# Mutating a minibinder against a winged helix-turn-helix regulator

The target is a winged helix-turn-helix transcriptional regulator from Candidatus Methanofastidiosa.

Target sequence: METRDENSVLTRTEMQIIKSLKLSFRTYDDLEKEGVGDSKTLNSAINALLSKRLMSQMIKENDLGYSTEYFLTPKGIEMSKILSLMRIYKFPDEGMTRMKLKILEFLDKEKKLEKITEFLDIEEAEVKRNLRVLVNTNLIKKEEDIYSITYPGGKFLSLFLK

Starting binder sequence: MTEEELSDLIVKALMRAYSSGLITQAQLRDFLYAMAEPGADLFKVFEDKTKKLGKENLIEGYDEIKEKAKEYKEEAKRLQ

Every structure and outcome here is predicted by computation, and none has been measured.

## M15K

Q: What happens when M15, in the binder's first helix, becomes lysine?

A: Predicted affinity is higher, and this candidate becomes the parent sequence. Methionine rests against the target's M58 and F71. Lysine keeps those contacts and adds hydrogen bonds to target S56 and the backbone of Q57. The gain probably reflects its dual character: a long hydrocarbon stem that packs much as methionine does, and an amino tip that reaches polar partners.

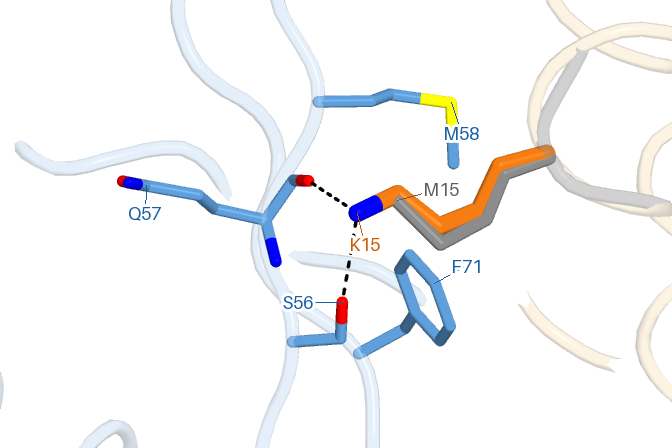
M15K beside target S56, Q57, M58 and F71, with the old side chain in gray, the new one in orange and target residues in blue. These views use one predicted model apiece and draw its polar contacts as dashes; some don't hold up in repeat predictions, and the text doesn't count them.

## S7Q

Q: How does the binder fare with a longer polar residue, glutamine, in place of S7 in helix 1?

A: It ranks worse, so the parent sequence keeps serine. Serine only grazes the target's P74, whereas glutamine lies against it. The added contact does not explain the loss, but it shows that touching more of the target need not help.

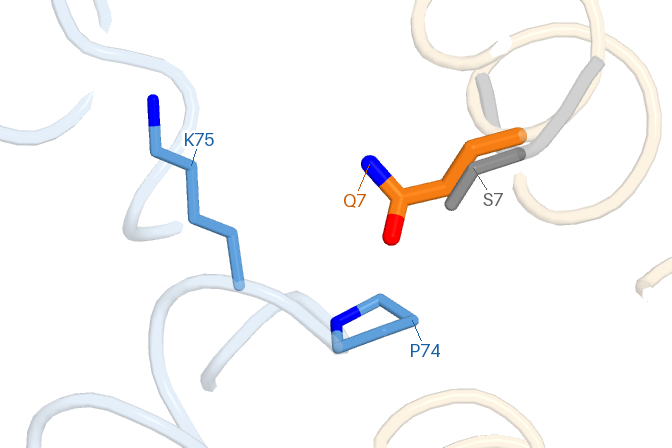
S7Q, shown with target P74 and K75.

## Y33L

Q: Suppose the aromatic Y33 in binder helix 2 becomes leucine. What follows?

A: The ranking is about the same, and the mutation is not kept. Tyrosine hydrogen-bonds to the backbone of target K22 and leans on I77. Leucine retains only the I77 contact, which suggests that the hydrogen bond contributes little.

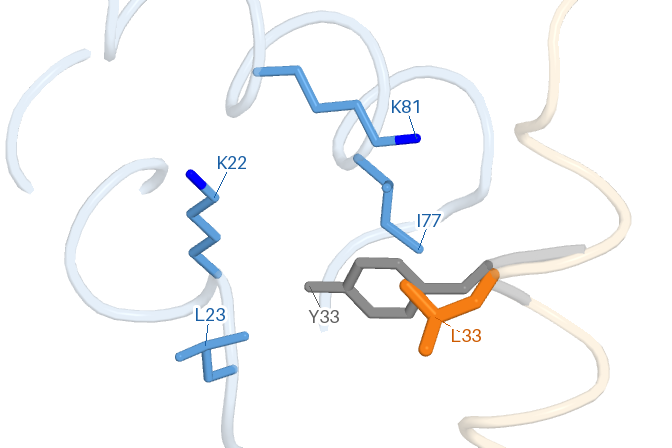
Y33L with target K22, L23, I77 and K81.

## R29L

Q: What comes of exchanging the charged R29 in binder helix 2 for leucine?

A: Predicted affinity is essentially unchanged, and arginine stays. It hydrogen-bonds to the target backbone at K22 and L23 and lies against L23 and F25, while leucine meets only F25. Perhaps those bonds barely repay the cost of drawing a flexible, charged side chain away from water.

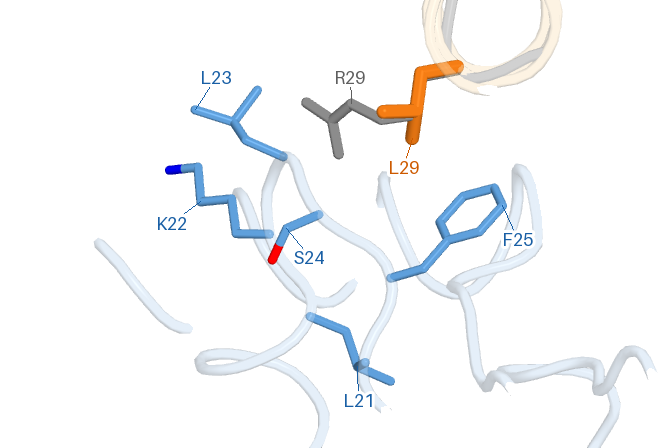
R29L alongside the target stretch from L21 to F25.

## L28M

Q: And if L28 in binder helix 2 is replaced by methionine, another hydrophobic residue?

A: This candidate is superior by the score, so L28M joins M15K in the parent sequence. Leucine reaches only the target's F25, but the longer, unbranched methionine touches M58 and F71 too. Nearby, binder Q25 gains a hydrogen bond to the backbone of target F25. Methionine appears to fill this hydrophobic patch more completely, and may help its helix settle against the target's loop.

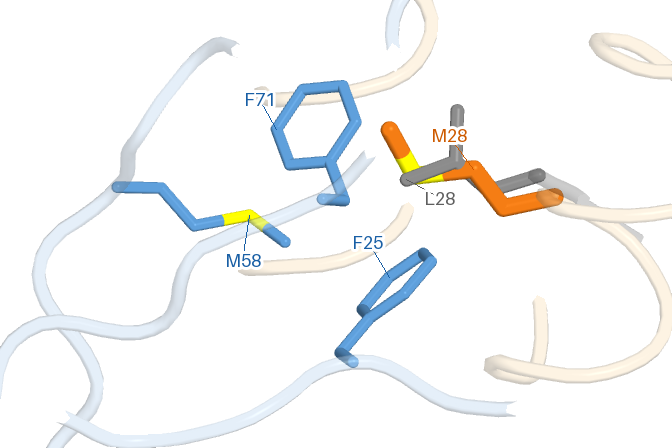
L28M with target F25, M58 and F71.

## V11A

Q: What is the effect of shortening V11, in binder helix 1, to alanine?

A: Predicted affinity is lower, and valine is retained. In the parent sequence its branched side chain sits against target F71 and P74, whereas alanine makes no lasting contact. The likely cost is the lost nonpolar packing against those rings.

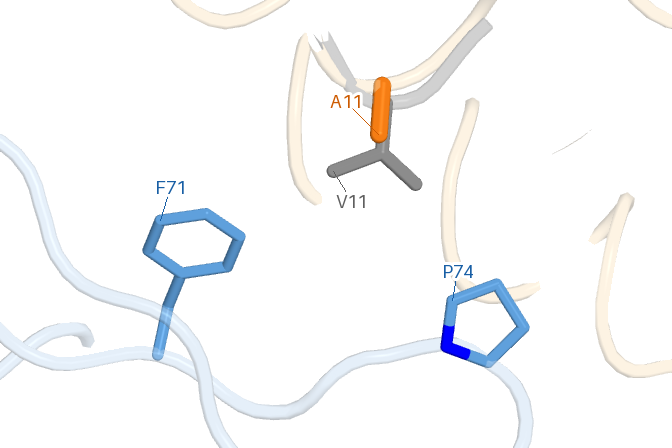
V11A next to target F71 and P74.

## T50A

Q: Does it matter if T50, in the binder's third helix, becomes alanine?

A: The candidate ranks about level with the parent sequence, which stands. Neither threonine nor alanine engages the target steadily, so the interface presumably has little to gain or lose here.

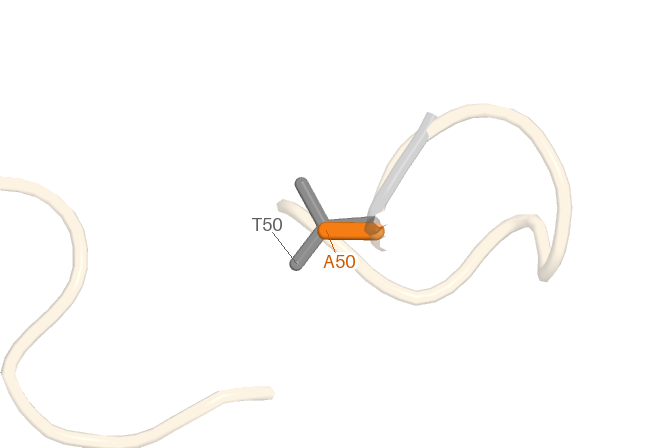
T50A, with no target residue near enough to draw.

## A36N

Q: How does asparagine do in place of A36 in binder helix 2?

A: It ranks far worse and is dropped. Alanine fits against target P74 and I77. Asparagine hydrogen-bonds to the target's K81 and P74 backbone and touches I77 and E78, but elsewhere binder K15 loses its packing against target M58. A plausible reading is that the larger side chain shifts the binder where it closely approaches a target helix, at a cost the new hydrogen bonds cannot offset.

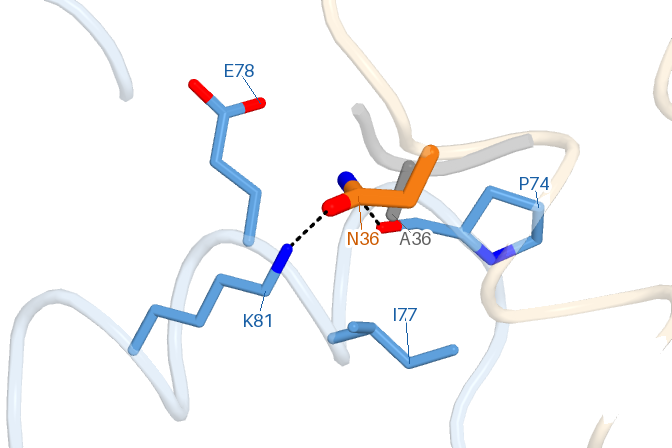
A36N among target P74, I77, E78 and K81.

## E64D

Q: What if E64 in binder helix 4 is shortened to aspartate?

A: By the score there is little difference, and glutamate remains. The mutation preserves the negative charge, and neither side chain has a stable partner on the target, which fits the neutral result.

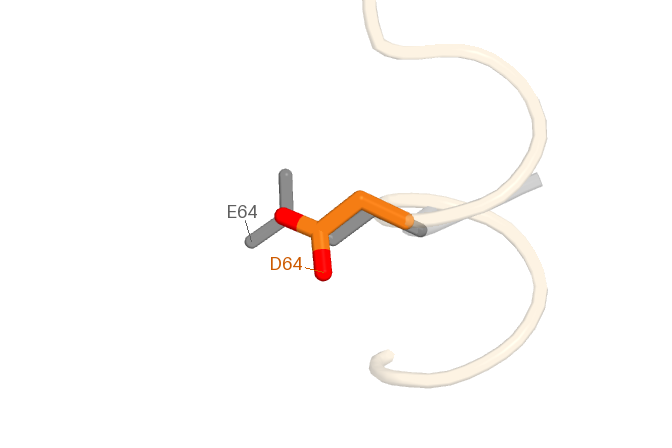
E64D, with no target residue within drawing range.

## Y33E

Q: How does a negative charge, glutamate, fare in place of binder Y33 in helix 2?

A: Predicted affinity stays about where it was, and the parent sequence is unchanged. Glutamate gives up the hydrogen bond to the backbone of target K22, keeps contact with I77 and forms a salt bridge with K81. Either the exchange is even or neither polar interaction is worth much, and the leucine result favors the latter.

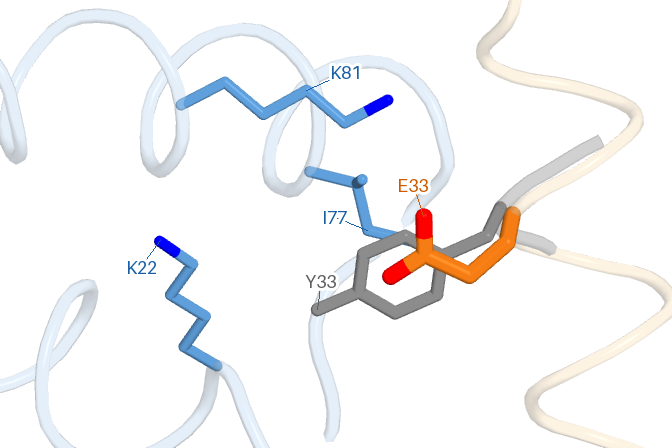
Y33E with target K22, I77 and K81.

## L32K

Q: Now lysine replaces L32 in binder helix 2. Where does this candidate stand?

A: It is far inferior by the score, and leucine stays. Leucine nestles against target F71 and P74, but with lysine the binder cannot be placed reliably on the target, so there are no new contacts to interpret. Most likely, a charge is too costly to bury against this nonpolar surface. Binder K15, by contrast, finds hydrogen-bond partners for its tip.

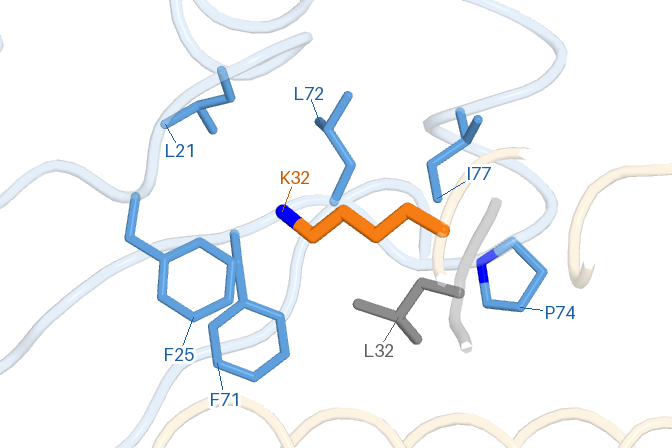
L32K with target L21, F25, F71, L72, P74 and I77.

## E37R

Q: What does reversing a charge do, when E37 in the loop after binder helix 2 becomes arginine?

A: The ranking hardly moves, and the mutation is not carried forward. Glutamate forms a salt bridge with target K81, while arginine finds no consistent partner. The bridge seems dispensable, as ion pairs exposed to water often are.

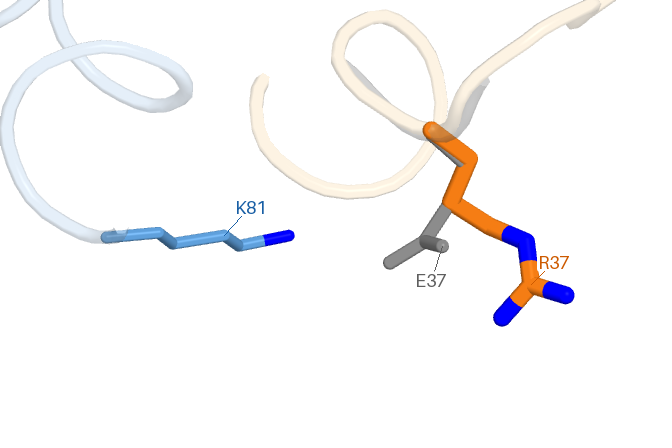
E37R and target K81.

## Y33H

Q: How does histidine, a smaller and more polar ring, compare with Y33 in binder helix 2?

A: The two are comparable by the score, so tyrosine stays. Histidine still rests on target I77 but lacks the hydrogen bond to the K22 backbone, again suggesting that the binder can do without that bond.

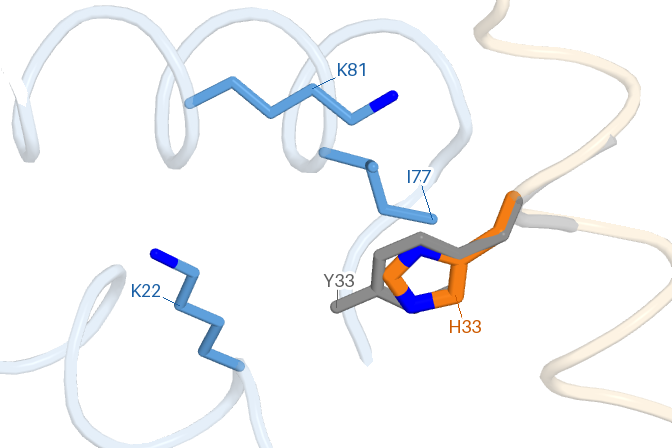
Y33H near target K22, I77 and K81.

## Q25L

Q: What results when the polar Q25 in binder helix 2 becomes leucine?

A: The candidate ranks worse, and the parent sequence keeps glutamine. Both residues lie against target F25, but only glutamine can also hydrogen-bond to its backbone through the side chain. Losing that bond, which appeared with L28M, is the probable cause.

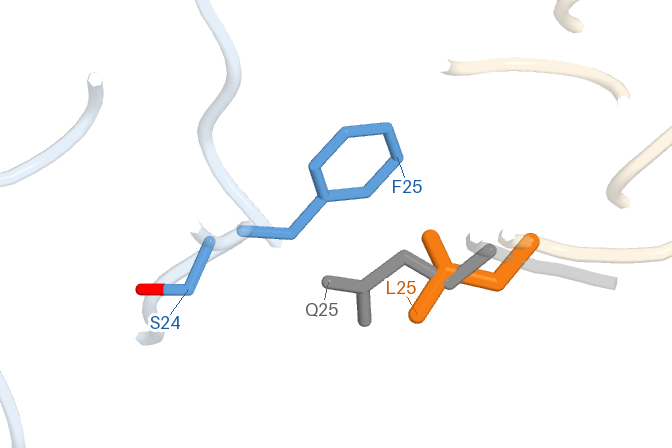
Q25L beside target S24 and F25.

## Y33I

Q: What about isoleucine, branched close to the backbone, at the binder's helix 2 position Y33?

A: Predicted affinity is similar, and the mutation is set aside. Isoleucine loses the hydrogen bond to the backbone of target K22 and only brushes I77. Even firm packing from this position appears to be optional.

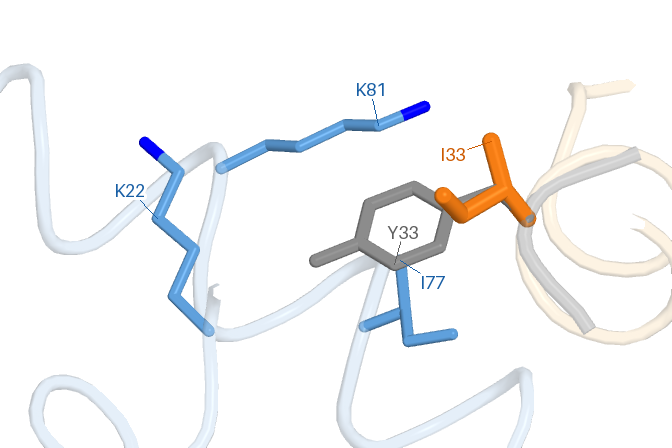
Y33I, shown with target K22, I77 and K81.

## Y33M

Q: Where does the binder rank with a flexible methionine replacing Y33 in helix 2?

A: It ranks about the same, leaving the parent sequence as it is. Methionine lacks tyrosine's bond to the backbone of target K22 and makes only glancing contact with I77. Together with the other substitutions here, this implies that position 33 contributes little to predicted affinity.

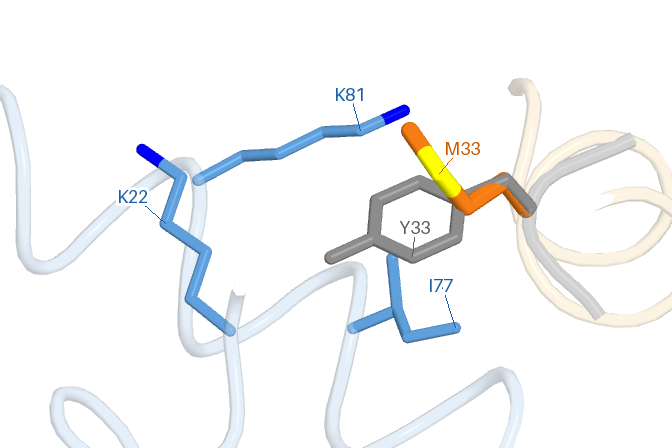
Y33M alongside target K22, I77 and K81.

## The resulting design

The best design carries M15K and L28M. It ranks far better than the starting binder, and its interface is predicted with confidence.

Final binder sequence: MTEEELSDLIVKALKRAYSSGLITQAQMRDFLYAMAEPGADLFKVFEDKTKKLGKENLIEGYDEIKEKAKEYKEEAKRLQ

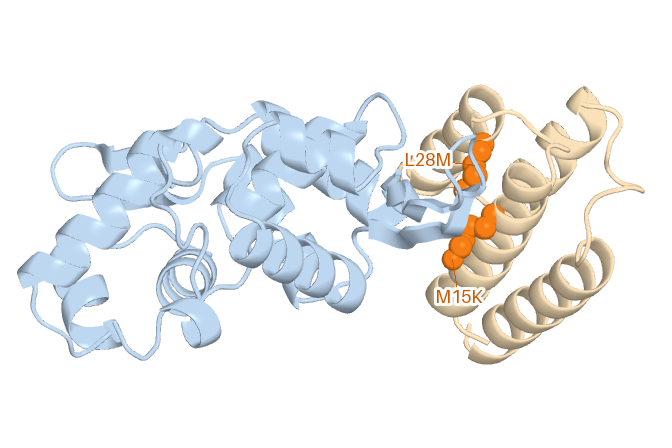
The whole final complex, with the target in pale blue, the binder in pale orange and the side chains changed by M15K and L28M as orange spheres.

## What this target wants from a binder

The predictions favor nonpolar side chains covering the target's F25, M58, F71 and P74. On the binder, that means valine rather than alanine at 11, leucine at 32, and a long, flexible methionine at 28. Beside these, they favor residues that both pack and hydrogen-bond: lysine at 15, reaching target S56 and the Q57 backbone, and glutamine at 25, reaching the backbone of target F25. Position 36 appears to need something small, though only asparagine is compared with alanine.

The modelled interface also has binder E4 and D8 in salt bridges with target R53, binder M35 against target P74, and binder Y18 against target F25, M58 and K60 with a hydrogen bond to E69. No candidate changes these residues, so their importance is untested. Binder positions 29, 33 and 37 touch the target yet tolerate the mutations tried, as do 50 and 64 away from the interface.

The predictions weigh most heavily against a charged lysine at 32 and the larger, polar asparagine at 36. They also disfavor trimming 11, lengthening 7 to glutamine and removing the hydrogen-bonding group at 25. Overall, they favor new contacts that extend the packing around the target's hydrophobic patch or add polar bonds while leaving it intact.